# Remodeling a Minibinder Against the YrhB Domain-Containing Protein

The target is a YrhB domain-containing protein from Burkholderiaceae.

Target sequence: MTVITLTAAIEIAENYLNESVRTSYNSPEDDRWVVSTEKIVDCGECWLFHYQSALYLSTGDPVYLLAGNLPLRVSKAGAVLGFGEHDSA

Starting binder sequence: SVRFFRIKGHDVRVEFVDGHYEVTIYRDGIEVASFIIEDDNPNISDKVMRKILRNALHNLGLDQ

Predicted structure:
């Protein structure tokens, strides 16, 4: 198994969030969701990526603020695994 | 200060404390989720807070 770089995993996560998730949201067309690099968790088998609206980060306006969003899980091989803290139900 | 909201069949408690908002979501008196809103503005309006909370319910799969 080839472990991808963290930088590649972040890119995979942001592409998925903006292409597959944000598009189902009433998000401004010029917004982007970005990984919070200070909150990345290495869970051994995957990374957990918390994320936020770029517009919120640049403006501070809470109307753009994302909250309650579960982190995105990306495997060390680069597969998007879904959302959550990897807790078994 | 503590605020309470009723949104999409849930009761939501929002408390500003220690420079952020602590949010707890209940359904039928049982806590089903909790999270932090990392914003240090204690005066987010109820209108904007409801928008944040509706989006949070959607993100958590609790909106229907």
């Amino acid at each position: 198994m080839t472990v991808i770089t963290l930088t590649a995993a972040i890119e995979i996560a942001e592409n998925y969030l903006n292409e597959s998730v944000r598009t189902s949201y009433n998000s401004p067309e010029d917004d982007r969701w970005v990984v919070s690099t200070e909150k990345i968790v290495d869970c051994g088998e995957c990374w957990l990526f918390h994320y936020q609206s770029a517009l919120y980060l640049s403006t501070g306006d809470p109307v753009y603020l994302l909250a309650g969003n579960l982190p995105l899980r990306v495997s060390k091989a680069g597969a998007v695994l879904g959302f959550g803290e990897h807790d078994s139900a | 200060s503590v605020r309470f909201f009723r949104i999409k069949g849930h009761d939501v408690r929002v408390e500003f404390v220690d420079g952020h908002y602590e949010v707890t979501i209940y359904r039928d008196g049982i806590e089903v989720a909790s999270f932090i809103i990392e914003d240090d503005n204690p005066n987010i309006s109820d209108k904007v807070m409801r928008k944040i909370l509706r989006n949070a319910l959607h993100n958590l799969g609790l909106d229907q």

The structures and effects described here are computed, not measured, and real binding may differ.

## Strand 4, the Tyr56 loop and the Val63 contact

The first candidate combined p.Phe35Tyr, in the binder's strand 4, with p.Leu60Phe, near the end of its helix 1. In the starting design, Phe35 packed against the target's Ala67 and Gly68, while Leu60 made only slight contact with the target's Gly68. The pair was predicted to bind much more weakly, and the start remained the best design so far. The model gave no dependable placement for either new side chain, so there are no new contacts to interpret. The tyrosine's added hydroxyl may suit this small, nonpolar patch poorly, but the two substitutions were not separated.

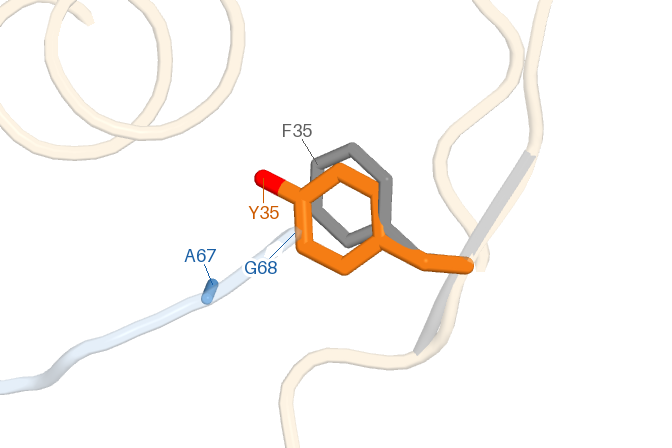
Close-up of p.Phe35Tyr laid onto the earlier design's pose, with the target's Ala67 and Gly68 in blue, the old side chain in gray and the new one in orange. In every panel, a dashed line is a polar contact in that particular model; a bond that most other predictions lack is treated as absent in the text.

The next candidate carried p.Asp39Thr, in a binder loop, and p.Asn55Ser, on helix 1. Asp39 had hydrogen-bonded to the target's Tyr56 and rested against Tyr56 and Leu65; Asn55 had packed on the target's Tyr25. Together the substitutions were predicted to impair binding severely, and neither was kept. Thr39 still hydrogen-bonded to Tyr56 and touched Leu65, but it no longer packed on the tyrosine. Ser55 only grazed Tyr25, probably because its smaller side chain covers less of the ring.

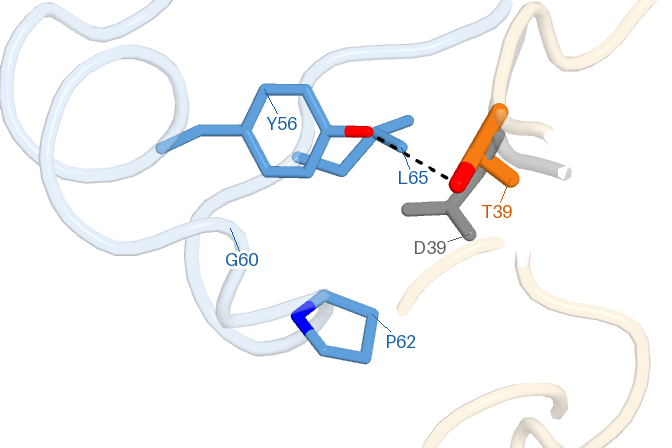
Close-up of p.Asp39Thr beside the target's Tyr56, Gly60, Pro62 and Leu65.

Two helix 1 positions changed in the third candidate: p.Lys51Gln and p.Ala56Leu. Lys51 had packed on the target's Val63 and used its side chain to hydrogen-bond to that residue's backbone. Ala56 had lain close to the target's Ala67 and Gly68 with little real contact. This candidate was predicted to bind far worse, so the starting design stayed in place. Neither new residue could be positioned reliably. Leucine's extra bulk may be hard to fit where alanine sat, though glutamine could equally be responsible.

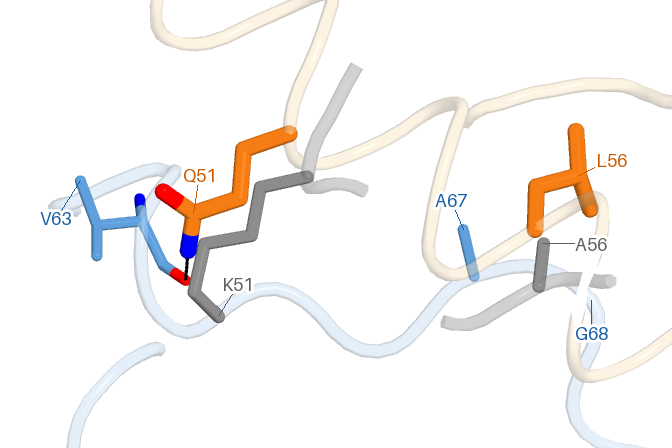
Close-up of p.Ala56Leu and p.Lys51Gln near the target's Val63, Ala67 and Gly68.

## Around Tyr56 and the Ser24–Tyr25 edge

Position 39 was then revisited with p.Asp39Tyr, paired with p.His58Gln on helix 1. Asp39 still had its hydrogen bond to the target's Tyr56 and its packing on Tyr56 and Leu65, while His58 packed on the target's Tyr25. The pair was predicted to improve binding, and both substitutions were carried forward. Tyr39 lost the hydrogen bond but packed on Tyr56 and Pro62. Gln58 kept its contact with Tyr25 and added hydrogen bonds to both the side chain and the backbone of the target's Ser24. Nearby, the binder's Asn59 gained a backbone hydrogen bond to Tyr25 and lost its side-chain bond to the backbone of Ala67. A broad aromatic side chain at 39 and a neutral amide at 58 plausibly suit these surfaces, but their shares of the gain are unknown.

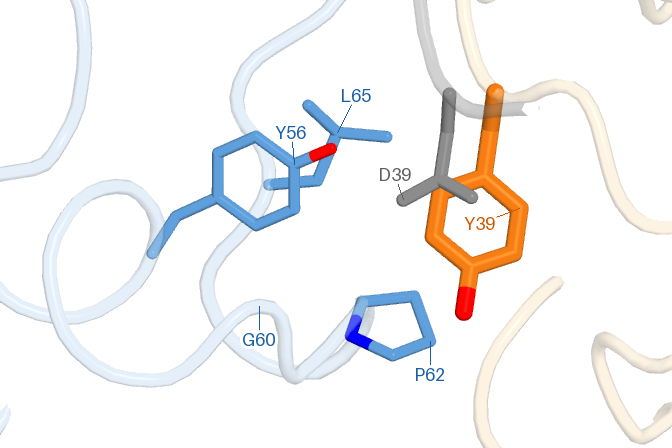
Close-up of p.Asp39Tyr beside the target's Tyr56, Gly60, Pro62 and Leu65.

Next came p.Lys51Leu with p.Gln58Tyr. Lys51 was still bonded to the backbone of the target's Val63, and Gln58 held Ser24 and Tyr25 as just described. The candidate was predicted to bind more weakly, and the best design so far was unchanged. Leu51 made only a glancing contact with Val63. Tyr58 kept its packing on Tyr25 but lost both hydrogen bonds to Ser24. The binder's Ile52 also lost its contact with the target's Leu65, and Asn59 lost its backbone bond to Tyr25. Leucine cannot form a side-chain hydrogen bond, which may account for part of the decline.

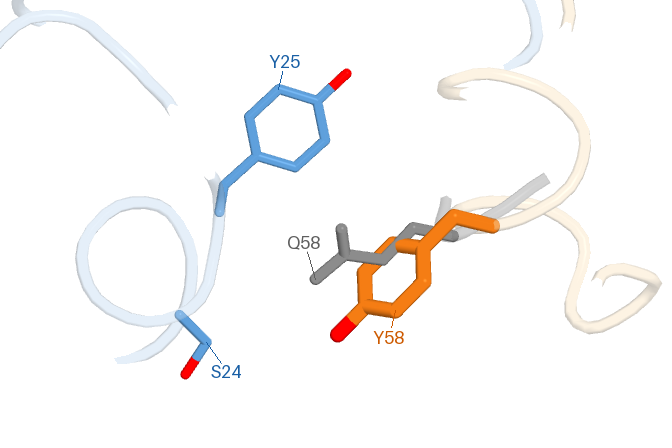
Close-up of p.Gln58Tyr beside the target's Ser24 and Tyr25.

Lysine 51 was replaced again in a candidate pairing p.Lys51Trp with p.Asn55Asp. The lysine's bond and packing at the target's Val63 were at stake, as was Asn55's packing on Tyr25. The combination was predicted to diminish binding greatly and was dropped. Trp51 packed on the target's Asn26 and Val63 but could not replace the lost hydrogen bond, while Asp55 hardly met Tyr25. Asn59 regained its bond to the backbone of Ala67, yet contacts from Ile52 to Leu65, Gln58 to the Ser24 side chain and Leu60 to Leu70 disappeared. Tryptophan's bulk may have disturbed the helix's fit, although Asp55 could also have contributed.

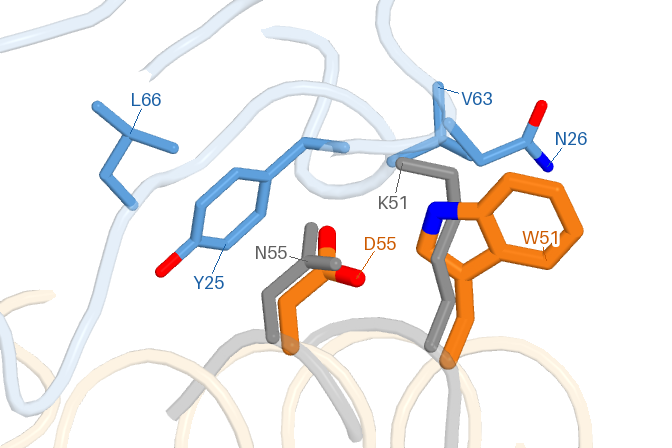
Close-up of p.Lys51Trp and p.Asn55Asp beside the target's Tyr25, Asn26, Val63 and Leu66.

## Strand 4, the Lys39 loop and the Leu70 contact

Attention returned to strand 4 with p.Phe35Lys, joined by p.Glu38Tyr in the adjoining loop. Phe35 packed on the target's Ala67 and Gly68, and Glu38 formed a salt bridge with the target's Lys39. This candidate was predicted to bind much worse and was not adopted. The model could not place either replacement with confidence. A charged lysine is a doubtful substitute for an aromatic ring against a nonpolar patch, but the effect of Tyr38 cannot be separated from it.

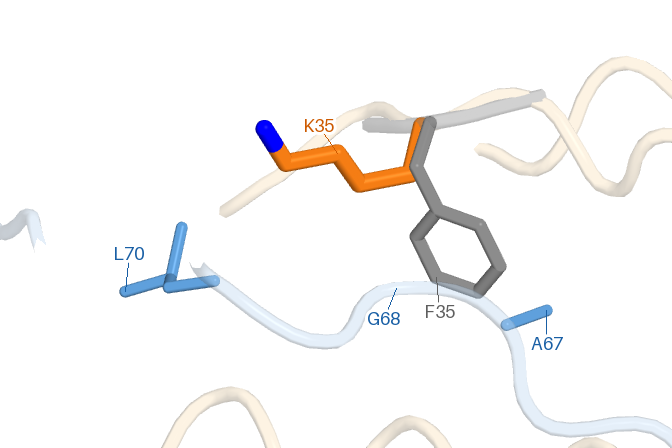
Close-up of p.Phe35Lys laid onto the earlier design's pose, with the target's Ala67, Gly68 and Leu70.

Two neighbors in the binder loop were altered next, p.Glu38Gln and p.Tyr39Thr. Glu38 still paired with the target's Lys39, and Tyr39 packed on the target's Tyr56 and Pro62. Binding was predicted to be impaired by a wide margin, leaving the best design so far as it was. No trustworthy arrangement emerged for either new side chain. The loss of the aromatic ring at 39 is one likely contributor, with the uncharged Gln38 a second possibility.

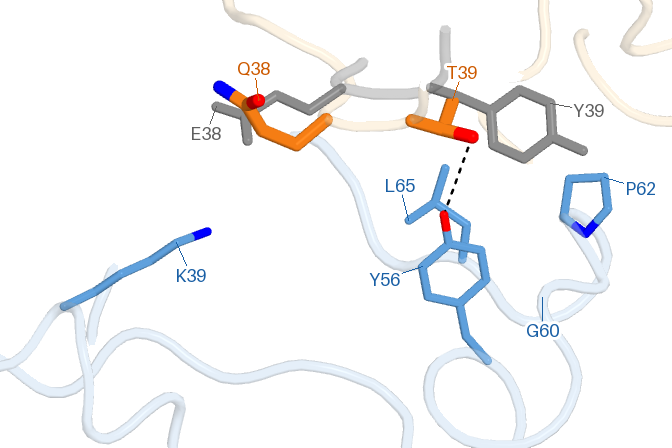
Close-up of p.Tyr39Thr and p.Glu38Gln near the target's Lys39, Tyr56, Gly60, Pro62 and Leu65.

The following candidate held p.Ile44Leu, in a loop, and p.Leu60Val, on helix 1. Ile44 packed on the target's Pro62, and Leu60 now packed on the target's Leu70. The pair was predicted to bind far more weakly and was set aside. Leu44 still met Pro62, but Val60 lost Leu70 and only brushed Gly68. Elsewhere, Val48 lost its packing on Val63, Lys51 its bond to the backbone of Val63, and Ile52 its contact with Leu65. Valine's smaller side chain may not reach Leu70, though that alone need not explain the wider losses.

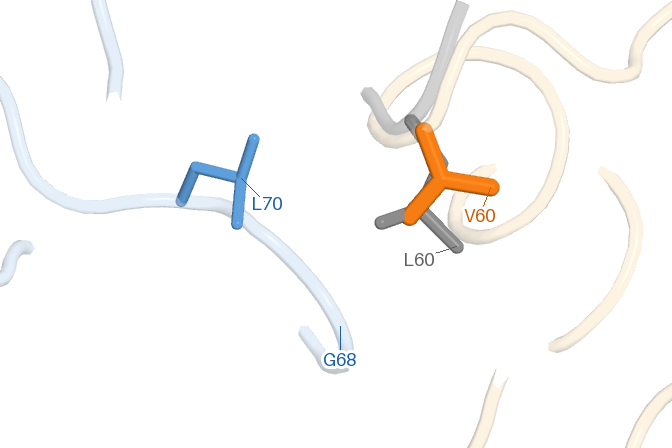
Close-up of p.Leu60Val beside the target's Gly68 and Leu70.

## Helix position 59 and loop position 38

A single substitution, p.Asn59Gln on helix 1, was tried next. Asn59 packed on the target's Asn69, and its backbone hydrogen-bonded to Tyr25. This candidate was predicted to bind more tightly and became the best design so far. Gln59 kept both contacts and added side-chain hydrogen bonds to the target's Tyr25 and Tyr51. Because nothing else was changed, the predicted gain belongs to this substitution. Glutamine's longer side chain probably lets the same amide group reach both tyrosines.

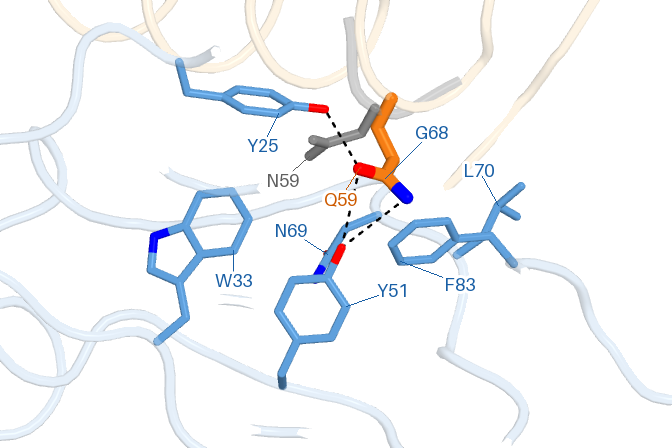
Close-up of p.Asn59Gln among the target's Tyr25, Trp33, Tyr51, Gly68, Asn69, Leu70 and Phe83.

Position 59 changed again in p.Gln59His, together with p.Glu38Trp in the loop. Gln59 had the contacts just described, and Glu38 had its salt bridge with the target's Lys39. The pair was predicted to boost binding, and both substitutions were carried forward. His59 kept the backbone and side-chain hydrogen bonds to Tyr25, gave up the one to Tyr51, and packed on Tyr25, Trp33 and Asn69. Trp38 lost the salt bridge and made only faint contact with the target's Tyr56, while Ile52 no longer packed on Leu65. Histidine's aromatic ring plausibly suits the surrounding tyrosine and tryptophan; what Trp38 contributed is unclear.

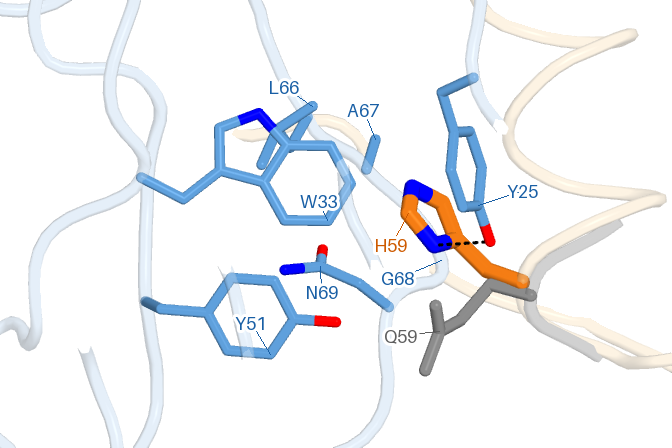
Close-up of p.Gln59His among the target's Tyr25, Trp33, Tyr51, Leu66, Ala67, Gly68 and Asn69.

## The Ala67–Gly68 patch and the helix beside it

Strand 4 was altered once more with p.Phe35Gly, alongside p.Asn55Asp on helix 1. Phe35 packed on the target's Ala67 and Gly68, and Asn55 on Tyr25. The candidate was predicted to bind much more weakly, so neither change was retained. Gly35 had no lasting contact with the target, while Asp55 still packed on Tyr25. Removing the whole aromatic side chain offers a simple partial explanation, although Asp55 may also have mattered.

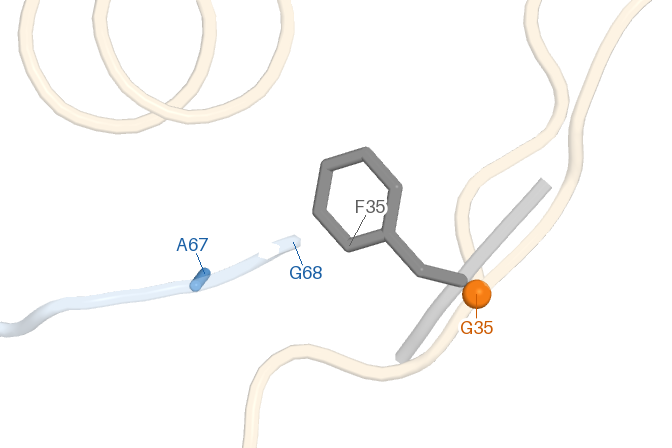
Close-up of p.Phe35Gly beside the target's Ala67 and Gly68.

Another candidate brought back p.Ala56Leu, now with p.Lys51Met. Ala56 was still only lightly in touch with the target's Ala67 and Gly68, and Lys51 retained its packing and backbone bond at Val63. Binding was predicted to be greatly diminished, and the best design so far stood. Again, neither side chain had a position worth interpreting. Methionine cannot replace lysine's charge or hydrogen bond, but the larger residue at 56 remains an equally possible cause.

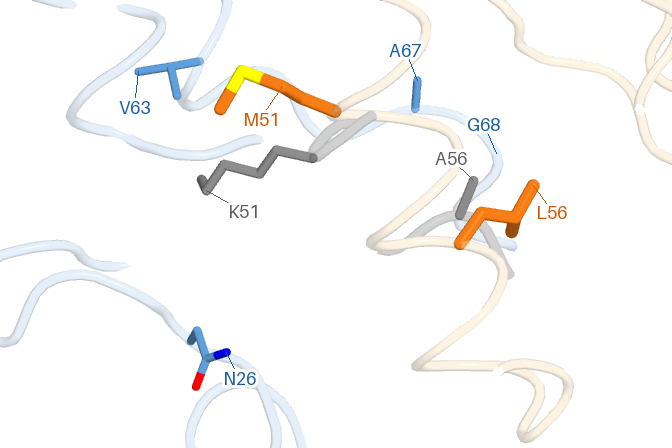
Close-up of p.Lys51Met and p.Ala56Leu near the target's Asn26, Val63, Ala67 and Gly68.

## Pro62 and Val63

The next pair was p.Ile44Lys, in the loop, and p.Val48Leu, on helix 1. Ile44 packed on the target's Pro62, while Val48 covered both Pro62 and Val63. Together the changes were predicted to impair binding badly and were discarded. The new residues had no reliable pose. Lysine's charge is a poor match for this nonpolar surface and may have contributed.

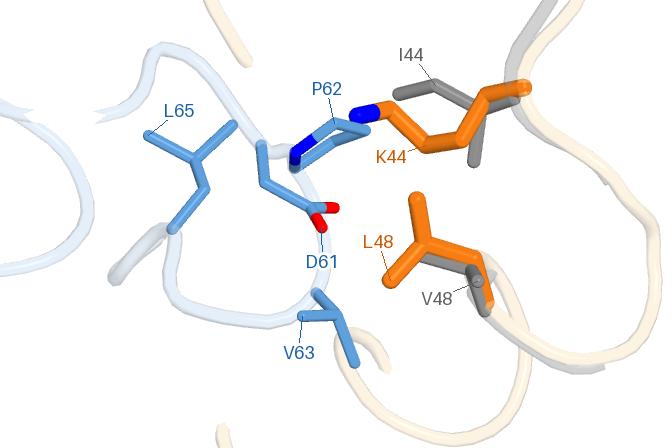
Close-up of p.Val48Leu and p.Ile44Lys laid onto the earlier design's pose, with the target's Asp61, Pro62, Val63 and Leu65.

The same p.Val48Leu then appeared with p.Ile44Trp, replacing the same two contacts with Pro62 and Val63. This candidate was predicted to bind worse, and the best design so far was kept. Trp44 packed on Pro62 and also reached Leu65, while Leu48 retained Val48's contacts. The contacts therefore do not explain the decline.

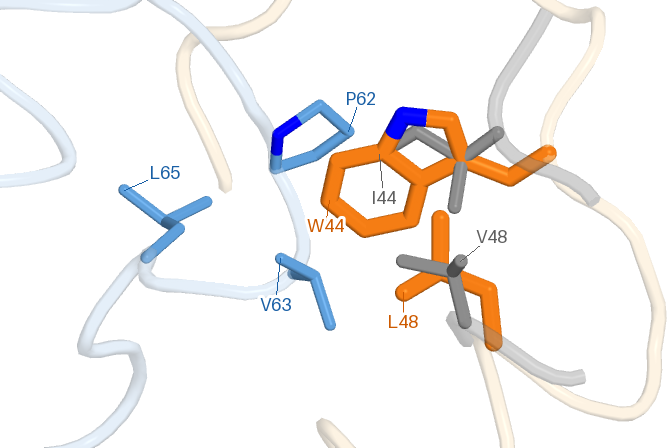
Close-up of p.Val48Leu and p.Ile44Trp beside the target's Pro62, Val63 and Leu65.

## The Tyr25 and Tyr56 contacts

Neighboring helix positions changed in p.Gln58Glu and p.His59Asn. Gln58 hydrogen-bonded to the target's Ser24 and packed on Tyr25; His59 bonded to Tyr25 and packed on Tyr25, Trp33 and Asn69. The pair was predicted to bind far worse and was not carried forward. Glu58 kept only its packing on Tyr25. Asn59 retained a side-chain bond to Tyr25 and packing on Asn69, but lost the backbone bond and the contact with Trp33. Replacing a neutral amide with a negative charge may have cost the Ser24 bonds.

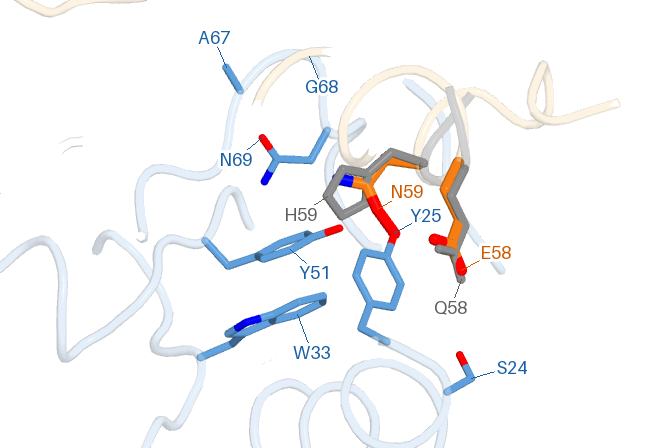
Close-up of p.His59Asn and p.Gln58Glu among the target's Ser24, Tyr25, Trp33, Tyr51, Ala67, Gly68 and Asn69.

The next candidate joined p.Tyr39Phe, in the loop, with p.His59Arg, on helix 1. Tyr39 packed on the target's Tyr56, Pro62 and Leu65, and His59 held Tyr25, Trp33 and Asn69 as before. The two were predicted to diminish binding strongly, and neither was adopted. Phe39 lost only Leu65. Arg59 kept the backbone bond to Tyr25, packed on Tyr25, Leu66 and Asn69, and bonded to the backbone of Ala67, but lost its side-chain bond to Tyr25 and its contact with Trp33. With contacts both gained and lost, the size of the drop is not clearly explained.

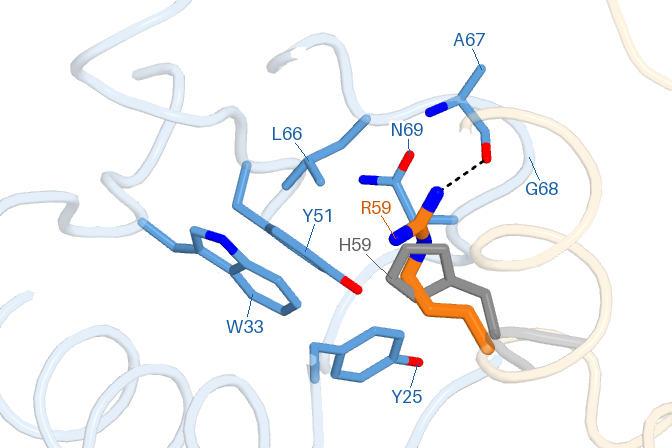
Close-up of p.His59Arg among the target's Tyr25, Trp33, Tyr51, Leu66, Ala67, Gly68 and Asn69.

## The complete interface

The overall best design is the one that gained Trp38 and His59 while keeping Tyr39 and Gln58. It was predicted to bind much more tightly than the start.

Final binder sequence: SVRFFRIKGHDVRVEFVDGHYEVTIYRDGIEVASFIIWYDNPNISDKVMRKILRNALQHLGLDQ

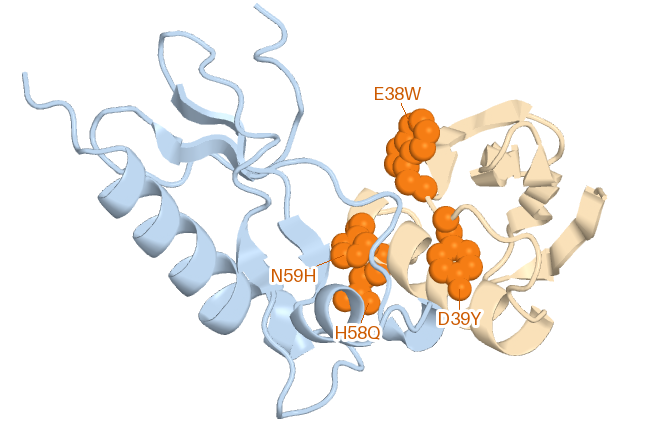
The whole final complex, with the target in pale blue, the binder in pale orange and the side chains that differ from the start shown as orange spheres.

## What this target wants from a binder

The predictions favor an aromatic, nonpolar side chain at binder position 35 against the target's Ala67 and Gly68. Tyrosine, lysine and glycine all fared far worse there, though always with a second change. At position 39, they favor tyrosine against Tyr56, Pro62 and Leu65. Threonine and phenylalanine appeared only in much weaker pairs.

Along Pro62 and Val63, the predictions favor keeping Ile44 and Val48, and avoiding a charge at 44. Greater size or extra contact did not help there. Lys51 is best kept for its bond to the backbone of Val63: glutamine, leucine, tryptophan and methionine all came with losses, none tested alone.

Near Ser24 and Tyr25, a neutral glutamine at 58 looks better than tyrosine or glutamate, and Asn55 better than serine or aspartate. Position 59 has the clearest evidence: glutamine alone improved on asparagine. Histidine then did better still, but alongside Trp38, whose own role remains uncertain. Arginine at 59 appeared only in a much weaker pair.

Finally, the predictions favor leaving Ala56 small and Leu60 unchanged, since every pair that altered them lost heavily.